# Side-chain swaps in a minibinder against a Pseudomonas DUF2889 family protein

The starting design was a 63-residue minibinder, three helices followed by an acidic tail, modelled against a DUF2889 family protein from Pseudomonas. The target sequence may represent one domain of that protein.

Target: MQDDLIPLNALYGQGCYRRRILLQRNGRTVVAELEDDYHGFRLALEHDEQCLTHITAQSLRIPTTACLEAPALLHALVGHPLTPDRMQFRKDTAPRLHCTHLHDLLWLAMAHAGRCEDTRLYDIEVPDVREGMTRVNVQLNGREILAWETDLDALLGPAQQVGKPLRNGFSHWAAQDYCGDRLEAAYVLQIAVMVARARQLDVEAMRAGRNQPVKALLGACHAFQANVIDRALPVLGTVRDFSERPQDLLLFE

Starting design: MTEREKELLEELLEILELFISGKISREEFYDLFQEFRKKNPNFNSRLNIYIYAMFGIFDDDDD

Structure prediction before any mutation:
């Protein structure tokens, strides 16, 4: 057996992770959509200009069953004040209880609720690492607003951010170095880079590449209903490659 | 893999299997995973990458 459960992606180095986030404000409603290689989510919030009054969310495409309950968990945040500051929102709402993607998407929608413009579109590219680095970027409404050179763990450029980490300590330095739209873009890009690391793996092969302890647990040690136990299982056929098809993002196919 | 790395991978897999089997909650899994990472900061397996990306569990609160 390989020293890890999950085979490497033999085609890594030839592609690009892509993510698209669309935020659309109409009066007191914001609709937020997110799609990338692994995920498809749609969320809507309503507010009274001070607090969230209604939240709906759908997991349209997910790589594991672990997030099937995540849309329902967002309902606990109805009544929360509109909180455009991400660090304050996370401090208030215990993000470790939620799927990061849905929790952040709710925050993005909430931050957009207070804006004048109707539409905010993020396009993110994380090309596969070649020769120890890649250039990752985020476009806001078709304009590149932020880019990093990175090995996916730390920044290699621009010069002002060399050595800055993309995990532990990210939020602290990002808030010092960026503000406004660039700070929001930095949060969006950081999460995208963290997800994009999975392109190194053949993630759907995990079920095939082990003695299947997950299946043994479902069959032998079943103290729960099968649908509860299936919440963390891989969902086959859900991974997409948008390297050459950025126009297909947000179609949820 | 070294024998130590095999032991760490098996430990991480056991934590994941508790979560998958429903024996621990998402919050409990998060806490155990972060404790495992704190104890083993140089261990970076494919399973770590999988957990971060696929389960939507990140640690970005450390300043």
């Amino acid at each position: 057996m390989q020293d890890d459960l999950i085979p490497l992606n033999a085609l890594y180095g030839q592609g690009c992770y892509r993510r698209r986030i669309l935020l659309q404000r109409n009066g007191r409603t914001v609709v937020a959509e997110l799609e990338d290689d692994y995920h498809g989510f749609r969320l809507a919030l309503e507010h009274d200009e001070q607090c969230l009054t209604h939240i709906t969310a759908q997991s349209l495409r997910i790589p594991t069953t672990a997030c099937l309950e995540a849309p329902a968990l967002l309902h606990a945040l109805v009544g929360h004040p509109l909180t455009p500051d991400r660090m304050q929102f996370r401090k208030d709402t215990a993000p470790r209880l939620h799927c990061t993607h849905l929790h952040d998407l709710l925050w993005l929608a909430m931050a957009h609720a207070g804006r004048c413009e109707d539409t905010r579109l993020y396009d993110i590219e994380v090309p596969d690492v070649r020769e120890g680095m890649t250039r990752v970027n985020v476009q806001l409404n078709g304009r590149e607003i932020l880019a990093w050179e990175t090995d996916l763990d730390a920044l290699l450029g621009p010069a002002q951010q060399v050595g800055k980490p993309l995990r532990n300590g990210f939020s602290h330095w990002a808030a010092q170095d960026y503000c406004g739209d660039r700070l929001e873009a930095a949060y969006v890009l950081q999460i995208a880079v963290m997800v994009a690391r999975a392109r190194q793996l053949d993630v759907e092969a995990m079920r095939a590449g082990r003695n299947q302890p997950v299946k043994a647990l479902l069959g032998a040690c079943h103290a729960f209903q099968a649908n509860v136990i299936d919440r963390a299982l891989p969902v086959l056929g859900t991974v997409r490659d948008f390297s050459e098809r950025p126009q297909d993002l947000l179609l949820f196919e | 893999m070294t024998e130590r790395e095999k032991e760490l991978l098996e430990e991480l897999l056991e934590i994941l299997e508790l979560f998958i089997s429903g024996k621990i909650s998402r919050e409990e899994f998060y806490d155990l995973f972060q404790e495992f990472r704190k104890k083993n900061p140089n261990f970076n397996s494919r399973l770590n990458i999988y957990i971060y990306a696929m389960f939507g569990i990140f640690d970005d609160d450390d300043d």

The binder's third helix supplied much of the nonpolar contact, with Ile49, Tyr50, Ala53 and Met54 lying against a target surface that included Tyr38, Val195, Leu201 and Met206. On its second helix, Glu27 and Asp31 formed salt bridges with target Arg96. Its first helix reached target Ala66 and Ala232, and its tail set Phe58 against target Ile191 and Met194.

All structures and binding effects described here were computed, not measured. Each trial made one swap in the working design, the best design up to that point, and was compared with it.

1. F55Y was predicted to be beneficial. Phe55, at the end of the binder's third helix, had rested against target Thr64 and Ala66. Tyrosine kept that packing, reached target Ala232 and hydrogen-bonded to its backbone. The likely advantage was that the added hydroxyl found a polar partner while the ring went on doing its old job. Tyr55 was carried forward.

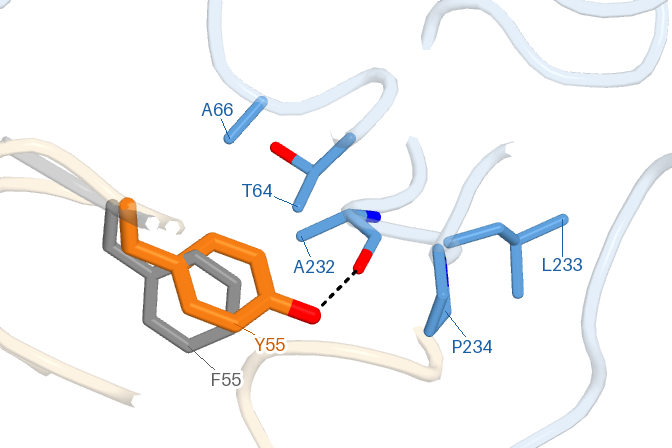
The F55Y site, with the old side chain in gray, the new one in orange and target residues including Thr64, Ala66 and Ala232 in blue. Only one of the repeated predictions is pictured each time, with dashes for its possible hydrogen bonds; some don't hold up in repeat predictions, and the text doesn't count them.

2. L13Y was predicted to be neutral. Leu13, on the binder's first helix, had touched target Leu5. Tyrosine preserved this contact and added packing with target Ala208 and a hydrogen bond to the backbone of target Gly209. Contacts lost at binder Ile20 and Asp61 may have offset those gains, and leucine stayed.

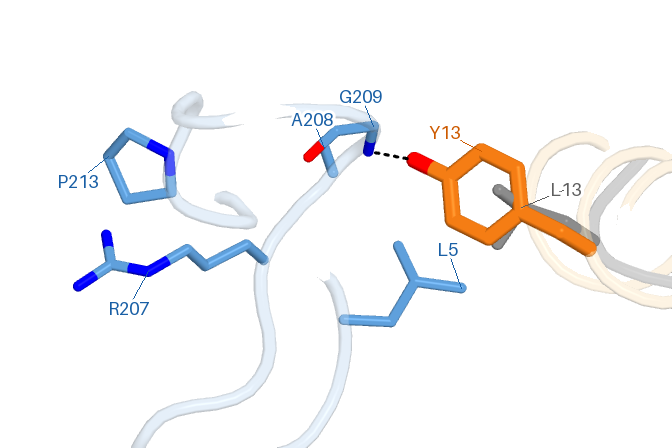
L13Y beside target Leu5, Ala208 and Gly209.

3. D59P, in the binder's tail, left predicted binding about the same. Aspartate had only grazed target Asn168, whereas proline lay against target Arg167 and Met194. Proline restricts the backbone, which can help a loop hold its bound shape, but no net benefit appeared here. The swap was not kept.

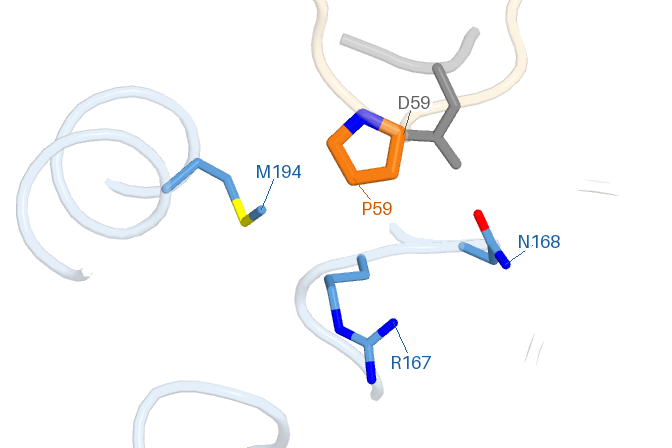
D59P with target Arg167, Asn168 and Met194.

4. With R46W, the design was predicted to bind worse. Arg46, on the binder's third helix, had contacted target Gln2, Asp3, Leu8 and Leu201 and hydrogen-bonded to the backbone of target Ile6. Tryptophan lost that bond and settled against target Ile6, Leu201, Met206 and Val214. The binder also moved on the target, suggesting that the broad ring was hard to accommodate. Arginine stayed.

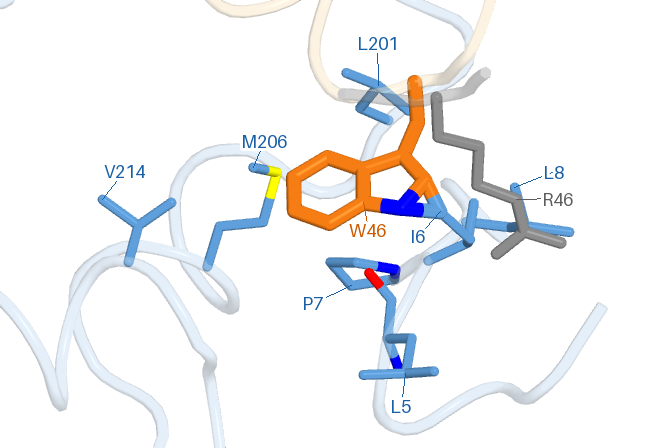
R46W among target Ile6, Leu201, Met206 and Val214.

5. R26V was predicted to be deleterious. From the binder's second helix, Arg26 had reached across to hydrogen-bond with the backbone of target His98. Valine made no lasting contact with the target. A short side chain without a hydrogen-bond donor probably could not replace that link, and Arg26 was retained.

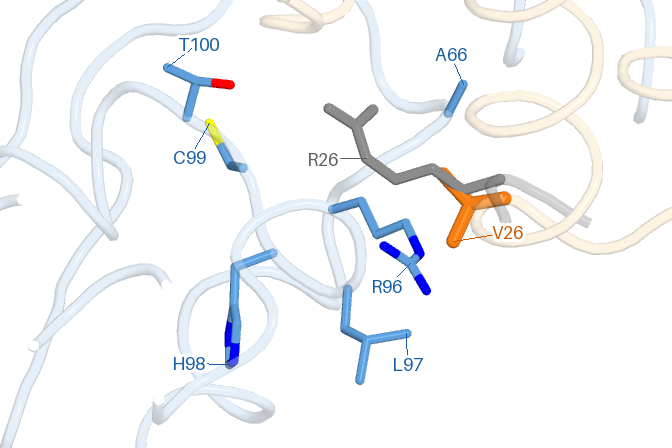
R26V near target His98, Cys99 and Thr100.

6. The I57N variant was expected to be a weaker binder and was set aside. Ile57, in the binder's tail, had made only glancing contact with target Thr100. The backbone of Asn57 hydrogen-bonded to that threonine, but backbone bonds from binder Gly56 to target Thr100 and from binder Ala53 to target His39 disappeared. Isoleucine may have mattered mainly by holding its neighbours in position.

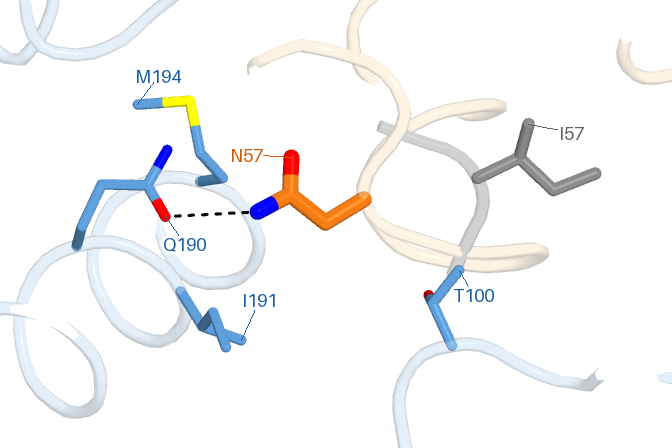
I57N, with the old binder laid onto the new pose, near target Thr100, Ile191 and Met194.

7. R46N was predicted to be tolerated, with no gain. Asparagine kept the contact with target Leu201 but gave up arginine's contacts near the target's N-terminus, including the hydrogen bond to Ile6. That bond therefore seemed dispensable, and its loss alone was unlikely to explain the tryptophan result. The working design was unchanged.

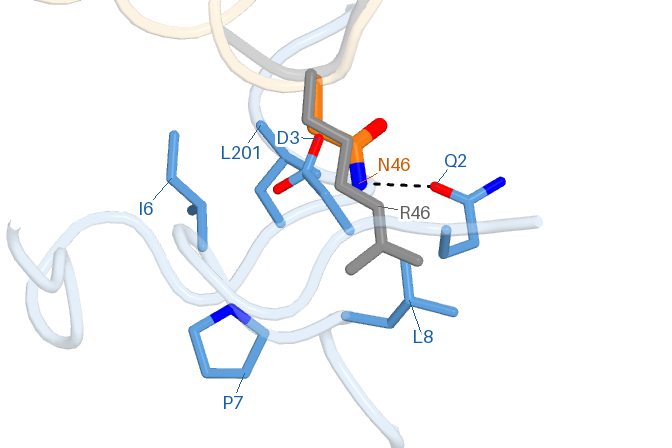
R46N with target Asp3, Ile6, Leu8 and Leu201.

8. R46Y was predicted to be damaging and was dropped. Tyrosine lay against target Leu8, Gln200 and Leu201, without arginine's hydrogen bond to target Ile6. Since asparagine had lost the same bond at no evident cost, a more plausible reading was that this site handled rigid aromatic rings poorly.

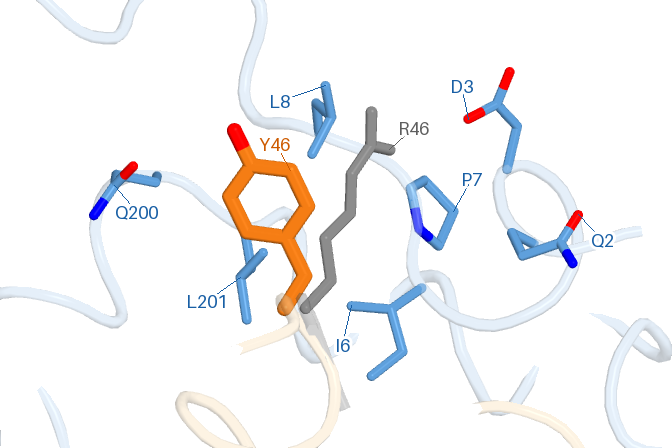
R46Y beside target Leu8, Gln200 and Leu201.

9. For L47V, the predicted effect was neutral. Leu47, on the binder's third helix, had only brushed target Ile6 and Met206, and valine made similarly faint contact with target Leu5 and Ile6. Shortening a side chain that contributed so little packing apparently cost little. Leucine remained.

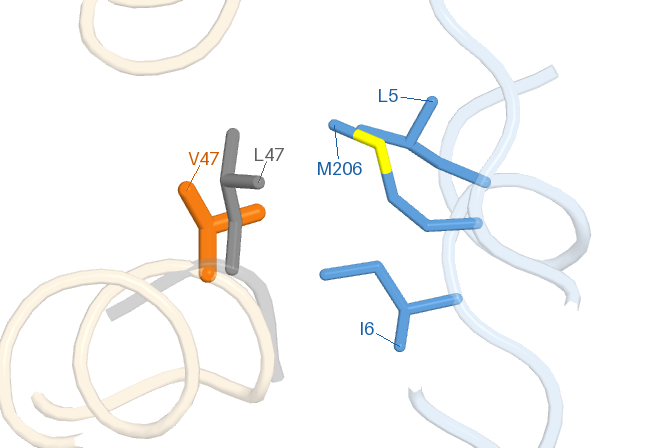
L47V near target Leu5, Ile6 and Met206.

10. The G56S variant was predicted to bind worse. Gly56, just past the binder's third helix, had used its backbone to hydrogen-bond with target Thr100, including a direct link between the main chains. Serine still bonded to Thr100 and touched target Cys99, but lost that main-chain link. Glycine's small size and backbone freedom probably allowed the close approach, and it was kept.

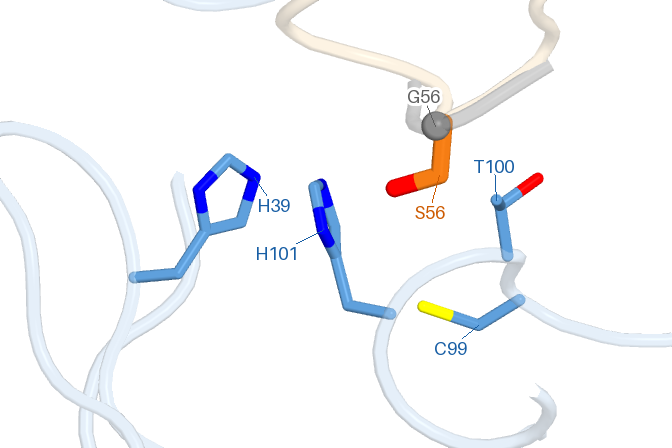
G56S with target Cys99, Thr100 and His101.

11. G22E was predicted to be deleterious. Gly22, in the loop after the binder's first helix, had sat at the fringe of target Asp230 and Arg231. Glutamate formed a salt bridge with Arg231, but nearby binder residues Phe19 and Ile20 lost, respectively, packing and a backbone hydrogen bond with target Ala232. Replacing glycine may have disturbed the turn more than the charge pair could repay. Gly22 stayed.

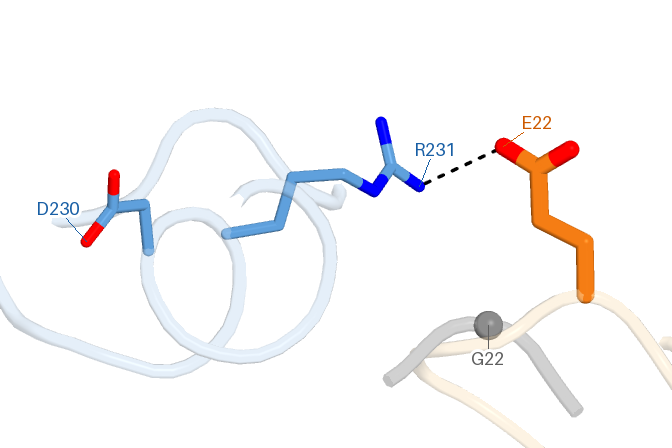
G22E beside target Asp230 and Arg231.

12. D63N made no appreciable difference to predicted binding and was not adopted. The binder's terminal aspartate had scarcely reached target Arg90, while asparagine hydrogen-bonded through its backbone to target His172. The side-chain charge at the tip of the tail seemed to matter little.

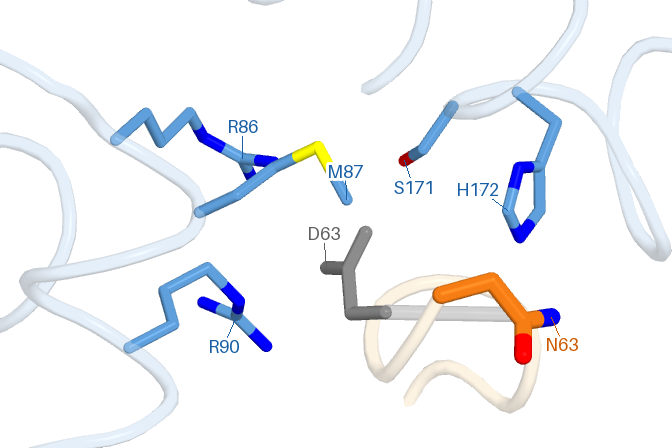
D63N near target Arg90, Ser171 and His172.

13. Y50L was expected to give a weaker binder. Tyr50, on the binder's third helix, had lain across target Ile6, Val203 and Met206. Leucine held on to Ile6 and Met206 but exchanged Val203 for target Leu201, and contacts along the binder's first helix rearranged. The larger ring probably filled this nonpolar patch better, and tyrosine was retained.

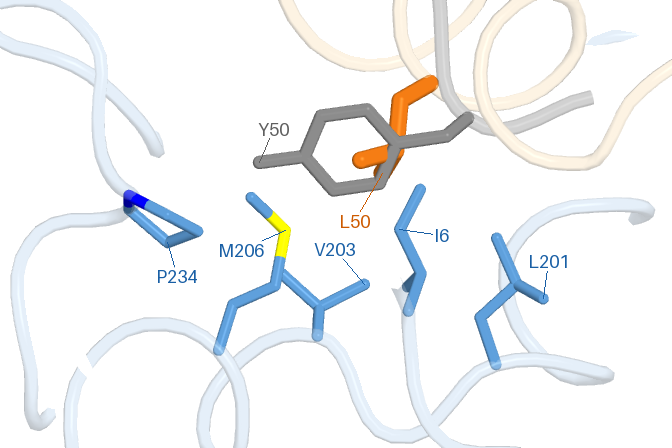
Y50L among target Ile6, Leu201, Val203 and Met206.

14. R46E was predicted to be severely damaging and was discarded. Glutamate touched target Ile6, Leu8 and Leu201 but lacked arginine's hydrogen bond, and binder Tyr50 lost its contact with Ile6. Because uncharged asparagine had been tolerated, charge was the likelier problem: the swap put an acid where arginine had lain against target Asp3.

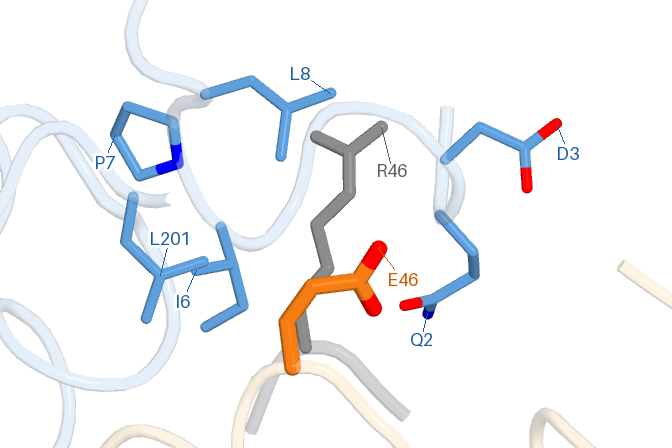
R46E with target Asp3, Ile6, Leu8 and Leu201.

15. L47I was predicted to be neutral. Isoleucine made firmer contact with target Ile6 than leucine had, while binder Ile20 lost contacts with target Val214 and Ala232. Together with the valine result, this suggested a position indifferent to the exact shape of its aliphatic side chain. Leu47 stayed.

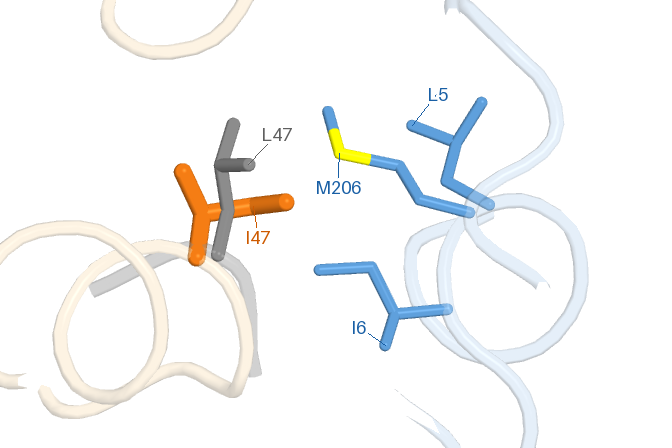
L47I beside target Leu5, Ile6 and Met206.

16. With Y52E, the design was predicted to bind better. Tyr52, on the binder's third helix, had leaned on target Met194. Glutamate preserved that contact and added salt bridges to target Arg167 and Arg197, while binder Arg37 gained hydrogen bonds to target Asn168 and the backbone of Arg167. An acid appeared to suit this basic patch, with its methylene groups still available for packing. Glu52 joined Tyr55 in the working design.

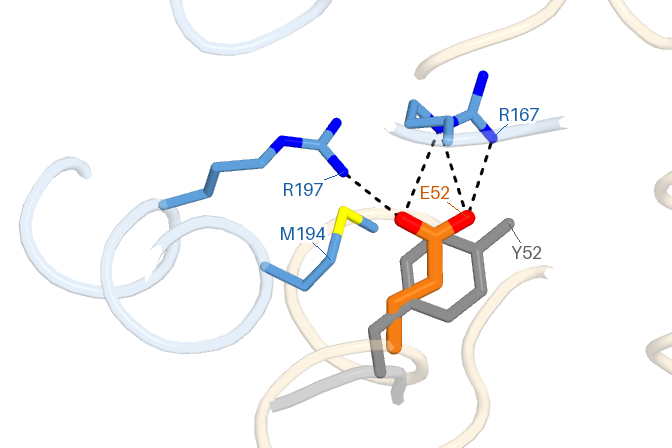
Y52E with target Arg167, Met194 and Arg197.

17. I20E was predicted to be advantageous. Ile20, on the binder's first helix, had touched target Val214. Glutamate formed a salt bridge with target Arg210, lay against target Ala232 and restored the main-chain hydrogen bond to it that the previous swap had lost. Binder Arg26 and Tyr55 also gained hydrogen bonds to target Thr100 and Thr64, respectively. The charge pair plausibly helped seat this end of the helix, and Glu20 was carried forward.

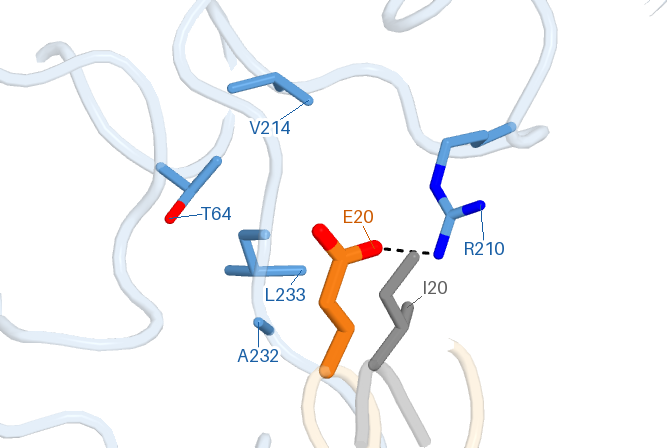
I20E near target Arg210, Val214 and Ala232.

18. The R37Y variant was predicted to bind far worse. Arg37, on the binder's second helix, had hydrogen-bonded to target Asn168 while sitting near the like charge of target Arg167. Tyrosine instead lay against Arg167 and hydrogen-bonded to it, but the binder shifted, Glu20 lost its hold on target Ala232, and Tyr55 lost its bond to target Thr64. Relieving an apparent local repulsion seemed to have unsettled the wider interface. Arg37 was kept.

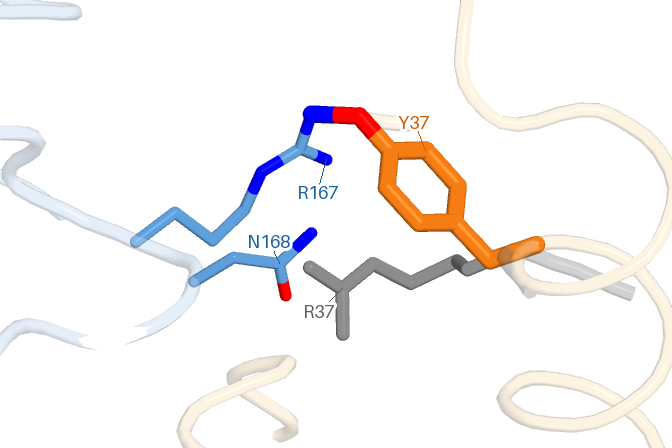
R37Y beside target Arg167 and Asn168.

The best design overall came from trial 17 and carried I20E+Y52E+F55Y. It was predicted to bind far better than the starting design, and its interface was modelled with confidence.

Final design: MTEREKELLEELLEILELFESGKISREEFYDLFQEFRKKNPNFNSRLNIYIEAMYGIFDDDDD

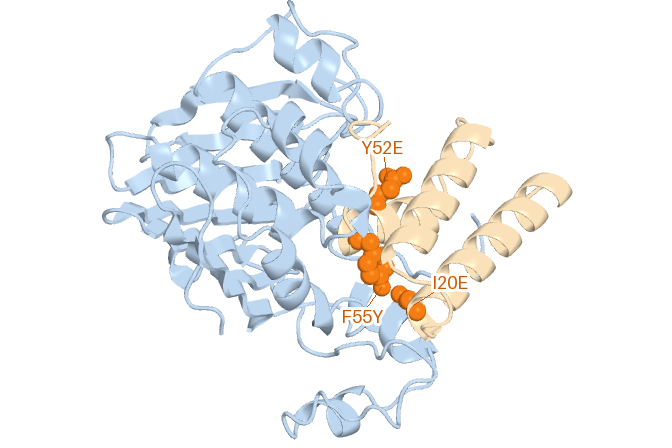
The whole final complex, with the target in pale blue, the binder in pale orange and the side chains of I20E+Y52E+F55Y as orange spheres.

For this target, the predictions favored a nonpolar core bordered by well-placed acids. In the final model, binder Ile49, Tyr50, Ala53, Met54 and Phe58 supplied the core packing, although only position 50 was varied, and there tyrosine was preferred to leucine. The gains came from tyrosine at binder position 55, offering both a ring and a hydroxyl, and from glutamates at 20 and 52, which ended up paired with target Arg210 and Arg197. Other binder acids met target Arg86, Arg90, Arg96 and Arg231, but their contributions were not tested.

The predictions also favored keeping the binder's arginines at 26 and 37, its glycines at 22 and 56, and its isoleucine at 57. They argued against aromatic rings at binder position 46, and most strongly against an acid there, whereas positions 13, 47, 59 and 63 tolerated the swaps tried. A new salt bridge or hydrogen bond was not enough by itself: the favored swaps appeared to add polar partners while preserving useful packing and the overall seating of the binder.